User: The target is a bacterial dienelactone hydrolase domain-containing protein.

Target sequence: MSEGRKKRQDSLKAAYGTLYTEVSQLLREADPIRLIVIGAPDDEYDPEVSTILPRLREAKSPRDVQRIVHGEFAHWFGAEIAGPATDYVGVSEDIWKAWNKFHLSA

Starting nanobody, numbered sequentially along the chain: QVQLQESGGGLVQAGGSLRLSCAASGNIFGINTYGWYRQAPGKEREFVAGITGGRTFYADSVKGRFTISRDNAKNTVYLQMNSLKPEDTAVYYCAAYDNVIRGLYWGQGTQVTVSS

The two are predicted to dock like this:
Amino acid sequence: MSEGRKKRQDSLKAAYGTLYTEVSQLLREADPIRLIVIGAPDDEYDPEVSTILPRLREAKSPRDVQRIVHGEFAHWFGAEIAGPATDYVGVSEDIWKAWNKFHLSA
Amino acid sequence: QVQLQESGGGLVQAGGSLRLSCAASGNIFGINTYGWYRQAPGKEREFVAGITGGRTFYADSVKGRFTISRDNAKNTVYLQMNSLKPEDTAVYYCAAYDNVIRGLYWGQGTQVTVSS
Repeated sequence: MSEGRKKRQDSLKAAYGTLYTEVSQLLREADPIRLIVIGAPDDEYDPEVSTILPRLREAKSPRDVQRIVHGEFAHWFGAEIAGPATDYVGVSEDIWKAWNKFHLSA
Repeated sequence: QVQLQESGGGLVQAGGSLRLSCAASGNIFGINTYGWYRQAPGKEREFVAGITGGRTFYADSVKGRFTISRDNAKNTVYLQMNSLKPEDTAVYYCAAYDNVIRGLYWGQGTQVTVSS
């Protein structure tokens, strides 16, 4: 599992450049399901980065990013662990801004 | 409140294996995250492994050697420790994260001693 995850992460870092690291940092700082605070490694949310990034092209608003981000967490962890979509407003607004800088400048 | 009881520690030769168990009881229906931590003499308590739902995560020093798992029917969390090294010698603590208090409940610890 970790070898395949690492290979996918390396490919996405190459394709998305600084957007990958920005989204990774934003998820780490938000820590929406409290993994970092208990000691998980800094890159623990990178699997979610890897599923979120390809979907950002679908987003037309910060609300769309919120649906994507919350949806990936609910898929990976279930609705109870992921919590309500409202817990993801701030991090999703920040991801929306990072996405706009990336895709509008490309 | 939450009570955690570790078991399975002991003395083992380097290269050997041990399986630690952590039985959880009390008001555990809000607890989605469990972890193992360890404290060697003279050192700070450090994170070893955690499990949230089906996601497992590990400190770099134990990746590939240790496996955390959970049996929901028994309310028990396990730490399978393989390829043990003298540096793994420590008191191992089970912990449960309570999102309401934003903190950890701790077990009393179980000693693991790895001889060379």

Model: None of these binders has been made or assayed, so all structures and effects on binding are predictions.

User: What do p.Thr52Met and p.Arg55Leu do together in the binder's CDR2?

Model: The pair is predicted to be very harmful. In the starting template, Thr52 rests against target Leu35 and Ile81. Arg55 forms salt bridges with target Glu44 and Glu48, hydrogen-bonds to the Glu44 backbone, and touches Pro47 and Phe77. The variant has no reliable placement on the target. Leucine cannot make those polar bonds, though the larger methionine may also contribute.

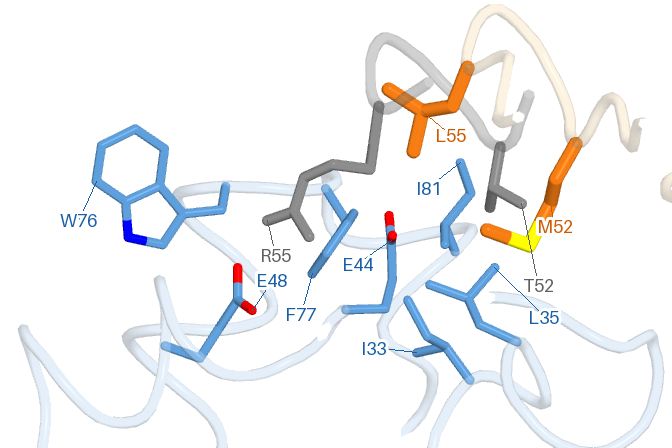
Mutations p.Thr52Met and p.Arg55Leu, old side chains gray and new ones orange, with target residues including Leu35, Glu44, Glu48 and Ile81 in blue. The close-ups each come from a single predicted structure, whose polar contacts are dashed; the text counts only contacts that most of the models share.

User: What about p.Tyr97Phe with p.Asn99Tyr in CDR3?

Model: This variant is predicted to be harmful. Binder Tyr97 lies against target Arg34, Val37 and Ile38, and phenylalanine loses the Val37 contact. At binder position 99, a hydrogen bond to target Arg34 gives way to packing against Ile33 and Arg34. The new packing apparently does not repay the losses.

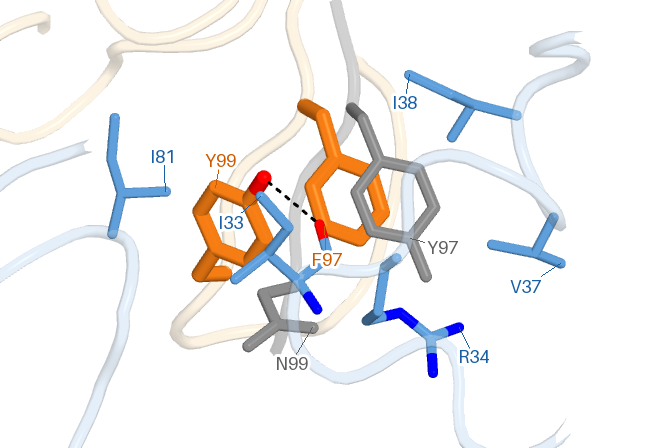
Mutations p.Tyr97Phe and p.Asn99Tyr with target Ile33, Arg34, Val37 and Ile38.

User: How does p.Thr33Tyr in CDR1 fare?

Model: It is predicted to be strongly harmful. The binder's Thr33 sits against target Ile38, and with tyrosine no dependable complex emerges. There may be too little room here for an aromatic ring.

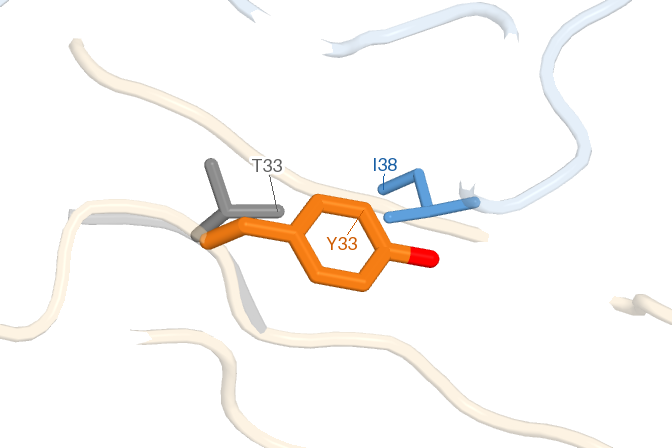
Mutation p.Thr33Tyr overlaid on the template's pose, beside target Ile38.

User: And p.Arg55Tyr alone?

Model: The predicted effect is very harmful. Tyrosine lacks the positive charge that pairs binder Arg55 with target Glu44 and Glu48, and the variant cannot be placed with confidence. This suggests that the acidic patch needs a cationic partner.

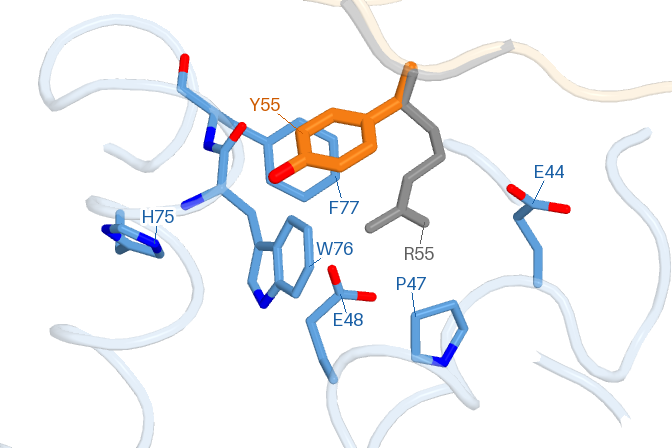
Mutation p.Arg55Tyr laid onto the template's pose, with target Glu44, Pro47, Glu48 and Phe77.

User: What happens with p.Asn99His?

Model: Histidine here is predicted to be highly harmful. The template's Asn99 hydrogen-bonds to target Arg34, whereas the variant's binding geometry is uncertain. The ring may not reproduce that bond, but the contacts do not explain so large an effect.

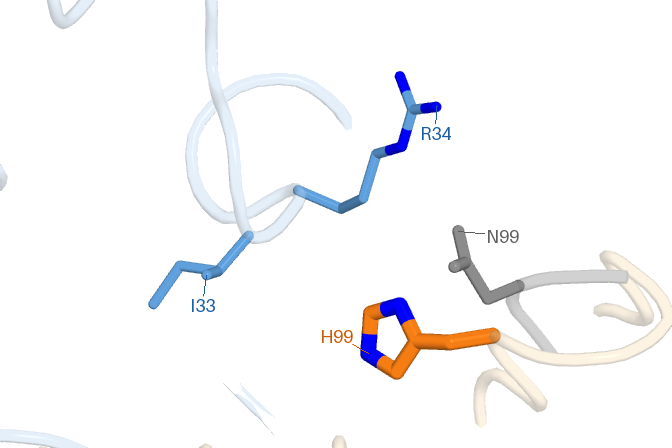
Mutation p.Asn99His superimposed on the template's pose, near target Ile33 and Arg34.

User: Suppose p.Arg55Ser is combined with p.Asn99Met?

Model: Together they are predicted to be very harmful. Serine is short and uncharged, unsuited to bridging target Glu44 and Glu48, and methionine is a poor hydrogen-bond partner for target Arg34. No trustworthy arrangement results, and either loss could be responsible.

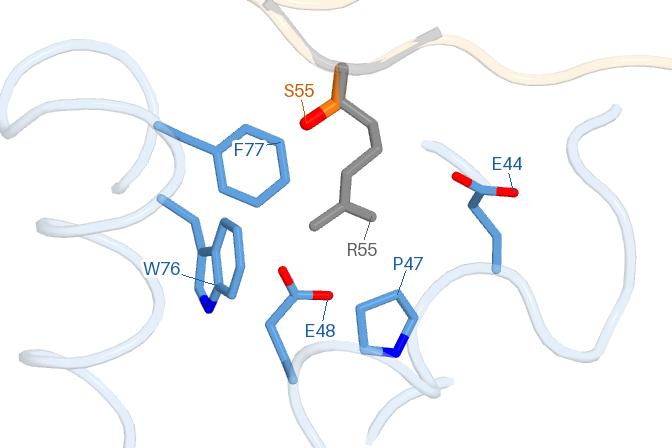
Mutation p.Arg55Ser on the template's pose, with target Glu44, Pro47, Glu48 and Phe77.

User: What does p.Gly53Thr do in CDR2?

Model: It is predicted to be severely harmful. Binder Gly53 only grazes target Ile81, and threonine merely brushes Trp76, Phe77 and Ile81. Meanwhile, binder Thr52 leaves target Leu35 and Ile81 for Phe77, and binder Tyr97 loses target Val37. Adding a side chain seems to disturb packing elsewhere while offering little itself.

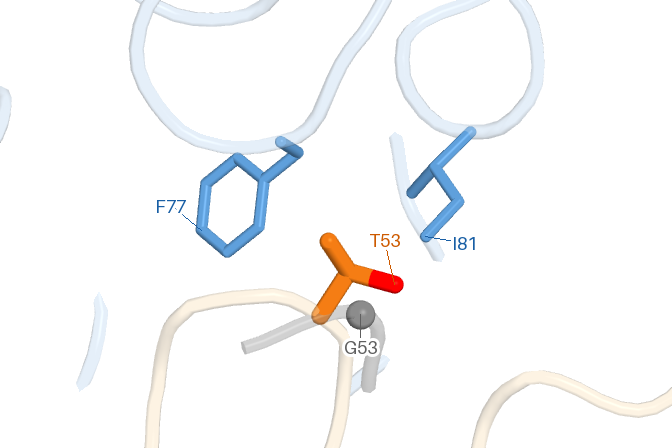
Mutation p.Gly53Thr with target Phe77 and Ile81.

User: How about p.Asn32His in CDR1?

Model: This mutation is predicted to be helpful, and the variant becomes the template. Binder Asn32 contacts target Ile81. Histidine keeps that contact and also reaches target Glu80, packing against it and forming a hydrogen bond, which plausibly accounts for the gain.

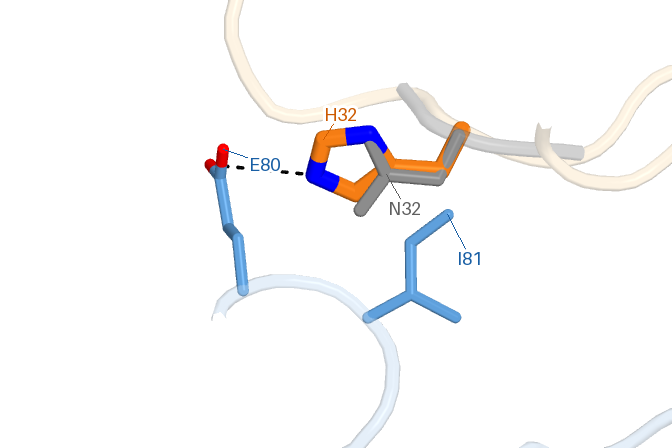
Mutation p.Asn32His with target Glu80 and Ile81.

User: What comes of p.Thr33Gly with p.Thr52Val?

Model: The combination is predicted to be helpful, so both join His32 in the template. Binder position 33 skims target Ile38 before and after, and Val52 keeps threonine's contacts with target Leu35 and Ile81. Replacing a hydroxyl with a methyl may suit those nonpolar neighbours, but neither mutation is isolated. Binder His32 actually loses its contacts with target Glu80, so the contacts alone do not explain the gain.

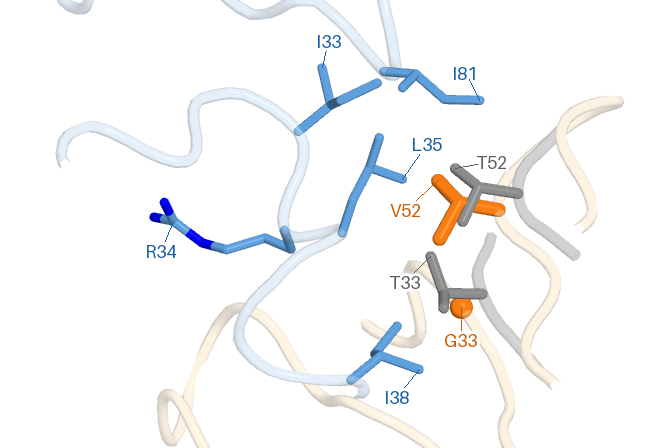
Mutations p.Thr33Gly and p.Thr52Val with target Leu35, Ile38 and Ile81.

User: And p.Gly53Val?

Model: Valine is predicted to be harmful. It packs against target Ile81, which glycine hardly reaches, so more contact is not necessarily better. Since threonine also fares poorly here, the binder's loop may depend on glycine's small size or backbone freedom.

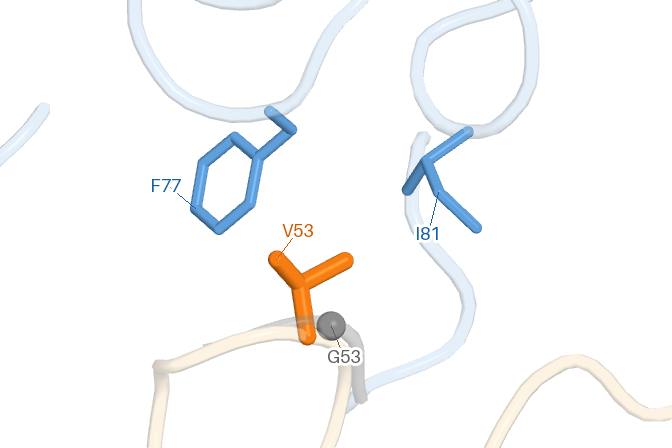
Mutation p.Gly53Val beside target Phe77 and Ile81.

User: What is the effect of p.His32Lys with p.Asn99Asp?

Model: They are predicted to be very harmful together. In the template, His32 lies on target Ile81 and Asn99 now only brushes target Arg34. In the variant, Lys32 makes faint contact with target Leu35, Ile38, Pro41 and Glu44, while Asp99 ends up near the similarly negative target Glu44. Such different partners suggest that the binder has shifted, though the cause cannot be assigned to one mutation.

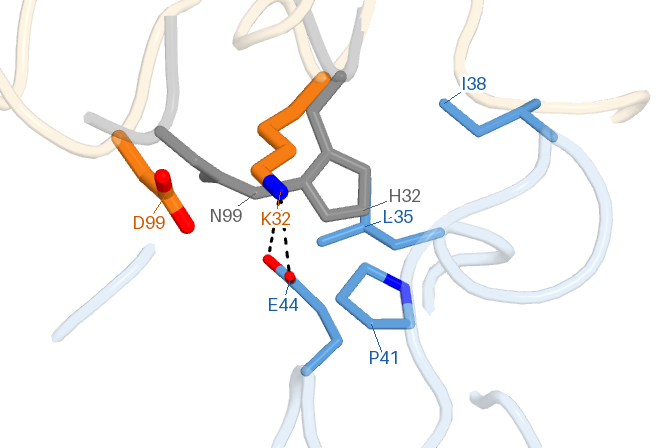
Mutations p.His32Lys and p.Asn99Asp, with the template laid onto the variant's pose, near target Leu35, Ile38, Pro41 and Glu44.

User: How do p.Gly50Ala and p.Phe57Gly fare in CDR2?

Model: This pair is predicted to be strongly harmful. Binder Gly50 scarcely meets target Ile38, but Phe57 covers target Leu35, Ile38, Ala40 and Glu44. The variant finds no convincing fit. Removing the ring probably sacrifices hydrophobic packing, and alanine might add crowding.

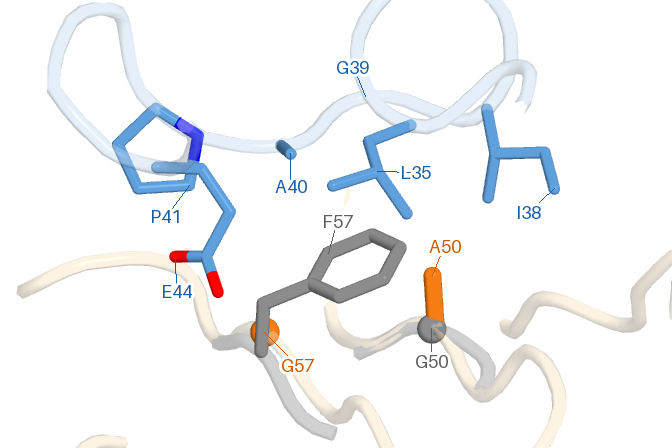
Mutations p.Gly50Ala and p.Phe57Gly overlaid on the template's pose, with target Leu35, Ile38, Ala40 and Glu44.

User: What about p.Gly33Ile with p.Gly35Arg in CDR1?

Model: A very harmful effect is predicted. Both binder glycines lightly touch target Ile38, and with the larger residues the complex is poorly defined. Crowding around Ile38 would fit the earlier tyrosine result at binder position 33, although arginine's part cannot be separated.

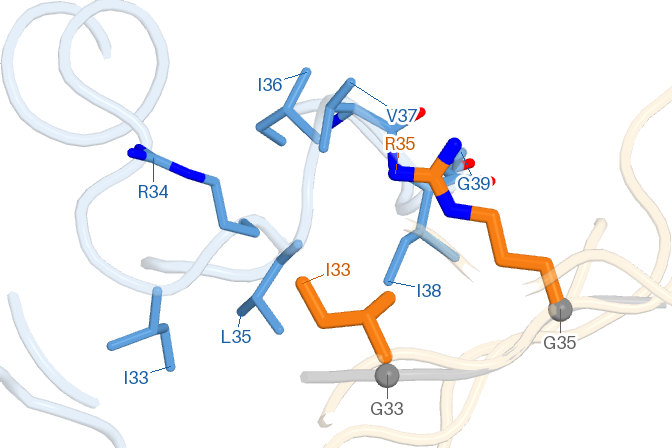
Mutations p.Gly33Ile and p.Gly35Arg on the template's pose, with target residues Ile33 through Gly39.

User: And p.Tyr34Phe in CDR1, paired with p.Phe57Gly?

Model: That variant is predicted to be highly harmful. Binder Tyr34 has only marginal contact with target Ile38, whereas Phe57 spreads over the patch around it. No reliable binding mode remains. Both variants with Gly57 fare badly, pointing toward the missing ring, but each carries a second mutation.

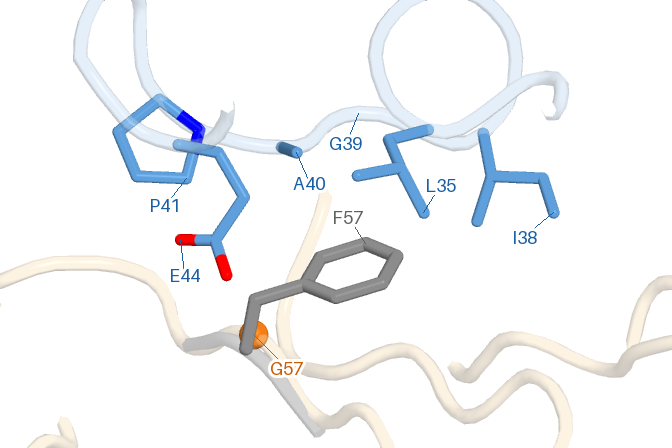
Mutation p.Phe57Gly superimposed on the template's pose, with target Leu35, Ile38, Ala40 and Glu44.

User: What do p.Arg55Asn and p.Phe57Lys do?

Model: They are predicted to be severely harmful. Asparagine cannot keep arginine's salt bridges to target Glu44 and Glu48, and lysine puts a charge where the ring meets target Leu35 and Ile38. The variant's position is unresolved, so a positive charge two residues along does not appear to compensate.

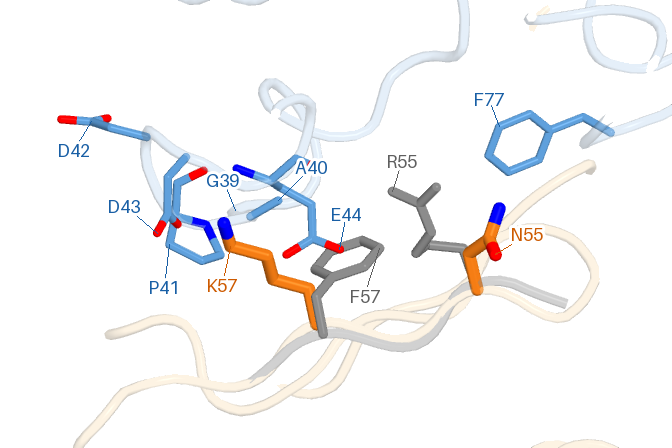
Mutations p.Arg55Asn and p.Phe57Lys laid onto the template's pose, with target Gly39 through Glu44 and Phe77.

User: How about p.Asn99Asp with p.Leu104Phe in CDR3?

Model: These are predicted to be helpful, and both enter the template. Where binder Asn99 only grazes target Arg34, aspartate packs against it and forms a salt bridge. Binder Leu104 has no consistent target contact, while phenylalanine reaches Val37 and Ile38. Charge pairing and hydrophobic coverage may both contribute. Asp99 also appears in the poor Lys32 variant, so its value probably depends on the binder holding it beside Arg34.

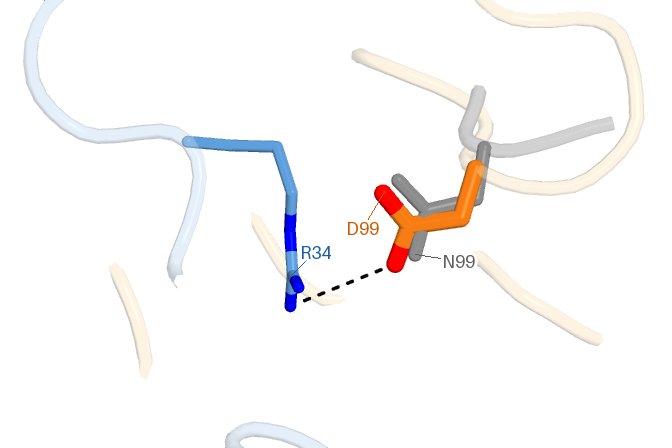
Mutation p.Asn99Asp with target Arg34.

User: What happens with p.Tyr97Arg?

Model: Arginine is predicted to be very harmful here. The template's Tyr97 lies across target Arg34, Val37 and Ile38, and the variant cannot be positioned reliably. A likely reason is that it loses aromatic packing while bringing a positive charge toward Arg34.

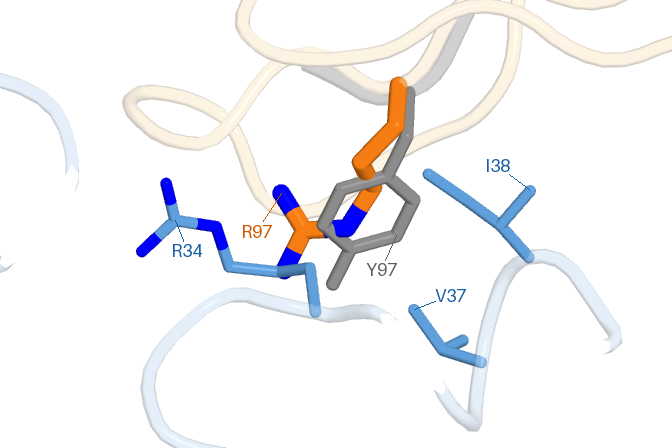
Mutation p.Tyr97Arg overlaid on the template's pose, with target Arg34, Val37 and Ile38.

User: And p.Phe57Ile together with p.Phe104Ile?

Model: The pair is predicted to be strongly harmful. Binder Ile57 retains target Ala40 and Glu44 but loses Leu35, Ile38 and Gly39. Binder Ile104 no longer holds target Val37 and Ile38, and binder Tyr97 loses target Arg34 and Val37. Hydrophobicity alone seems insufficient without the reach of a ring at one or both positions.

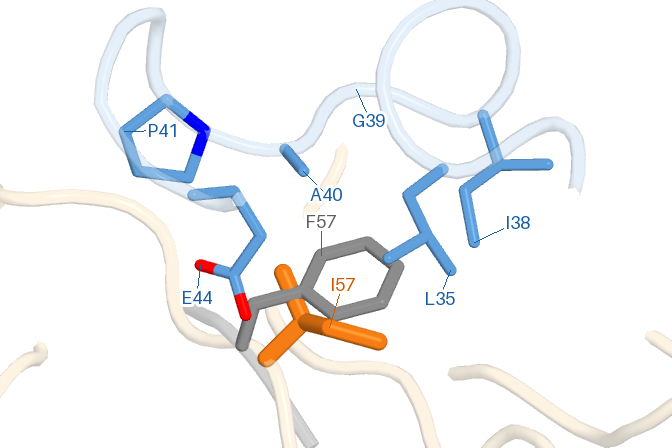
Mutation p.Phe57Ile with target Leu35, Ile38, Gly39, Ala40 and Glu44.

User: Which design is best overall?

Model: It is the template carrying p.Asn32His, p.Thr33Gly, p.Thr52Val, p.Asn99Asp and p.Leu104Phe. It is predicted to be far better than the start, with a confidently modelled interface.

Final sequence: QVQLQESGGGLVQAGGSLRLSCAASGNIFGIHGYGWYRQAPGKEREFVAGIVGGRTFYADSVKGRFTISRDNAKNTVYLQMNSLKPEDTAVYYCAAYDDVIRGFYWGQGTQVTVSS

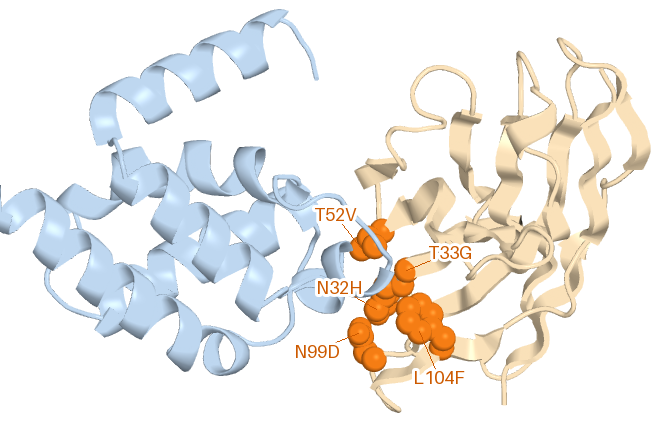
The whole final complex, target pale blue and binder pale orange, with side chains that differ from the start as orange spheres.

User: What does this target want from a binder?

Model: The predictions favor aromatic coverage of the nonpolar patch around target Ile38, supplied by binder Phe57, Tyr97 and Phe104. The binder's framework takes part too: Phe47 rests on target Ile38 and Gly39, and Tyr37 hydrogen-bonds to the Ile38 backbone, though no variant changes either.

Around that patch, they favor complementary charges, with binder Arg55 facing target Glu44 and Glu48, and binder Asp99 facing target Arg34. A compact Val52 against target Leu35 and His32 against target Ile81 complete the binder's contacts.

The predictions disfavor replacing Arg55, putting a positive charge at binder position 97, adding bulk at 33, or exchanging Gly53 for a branched residue. Variants that remove the ring at 57 also fare badly, although that evidence comes entirely from paired mutations.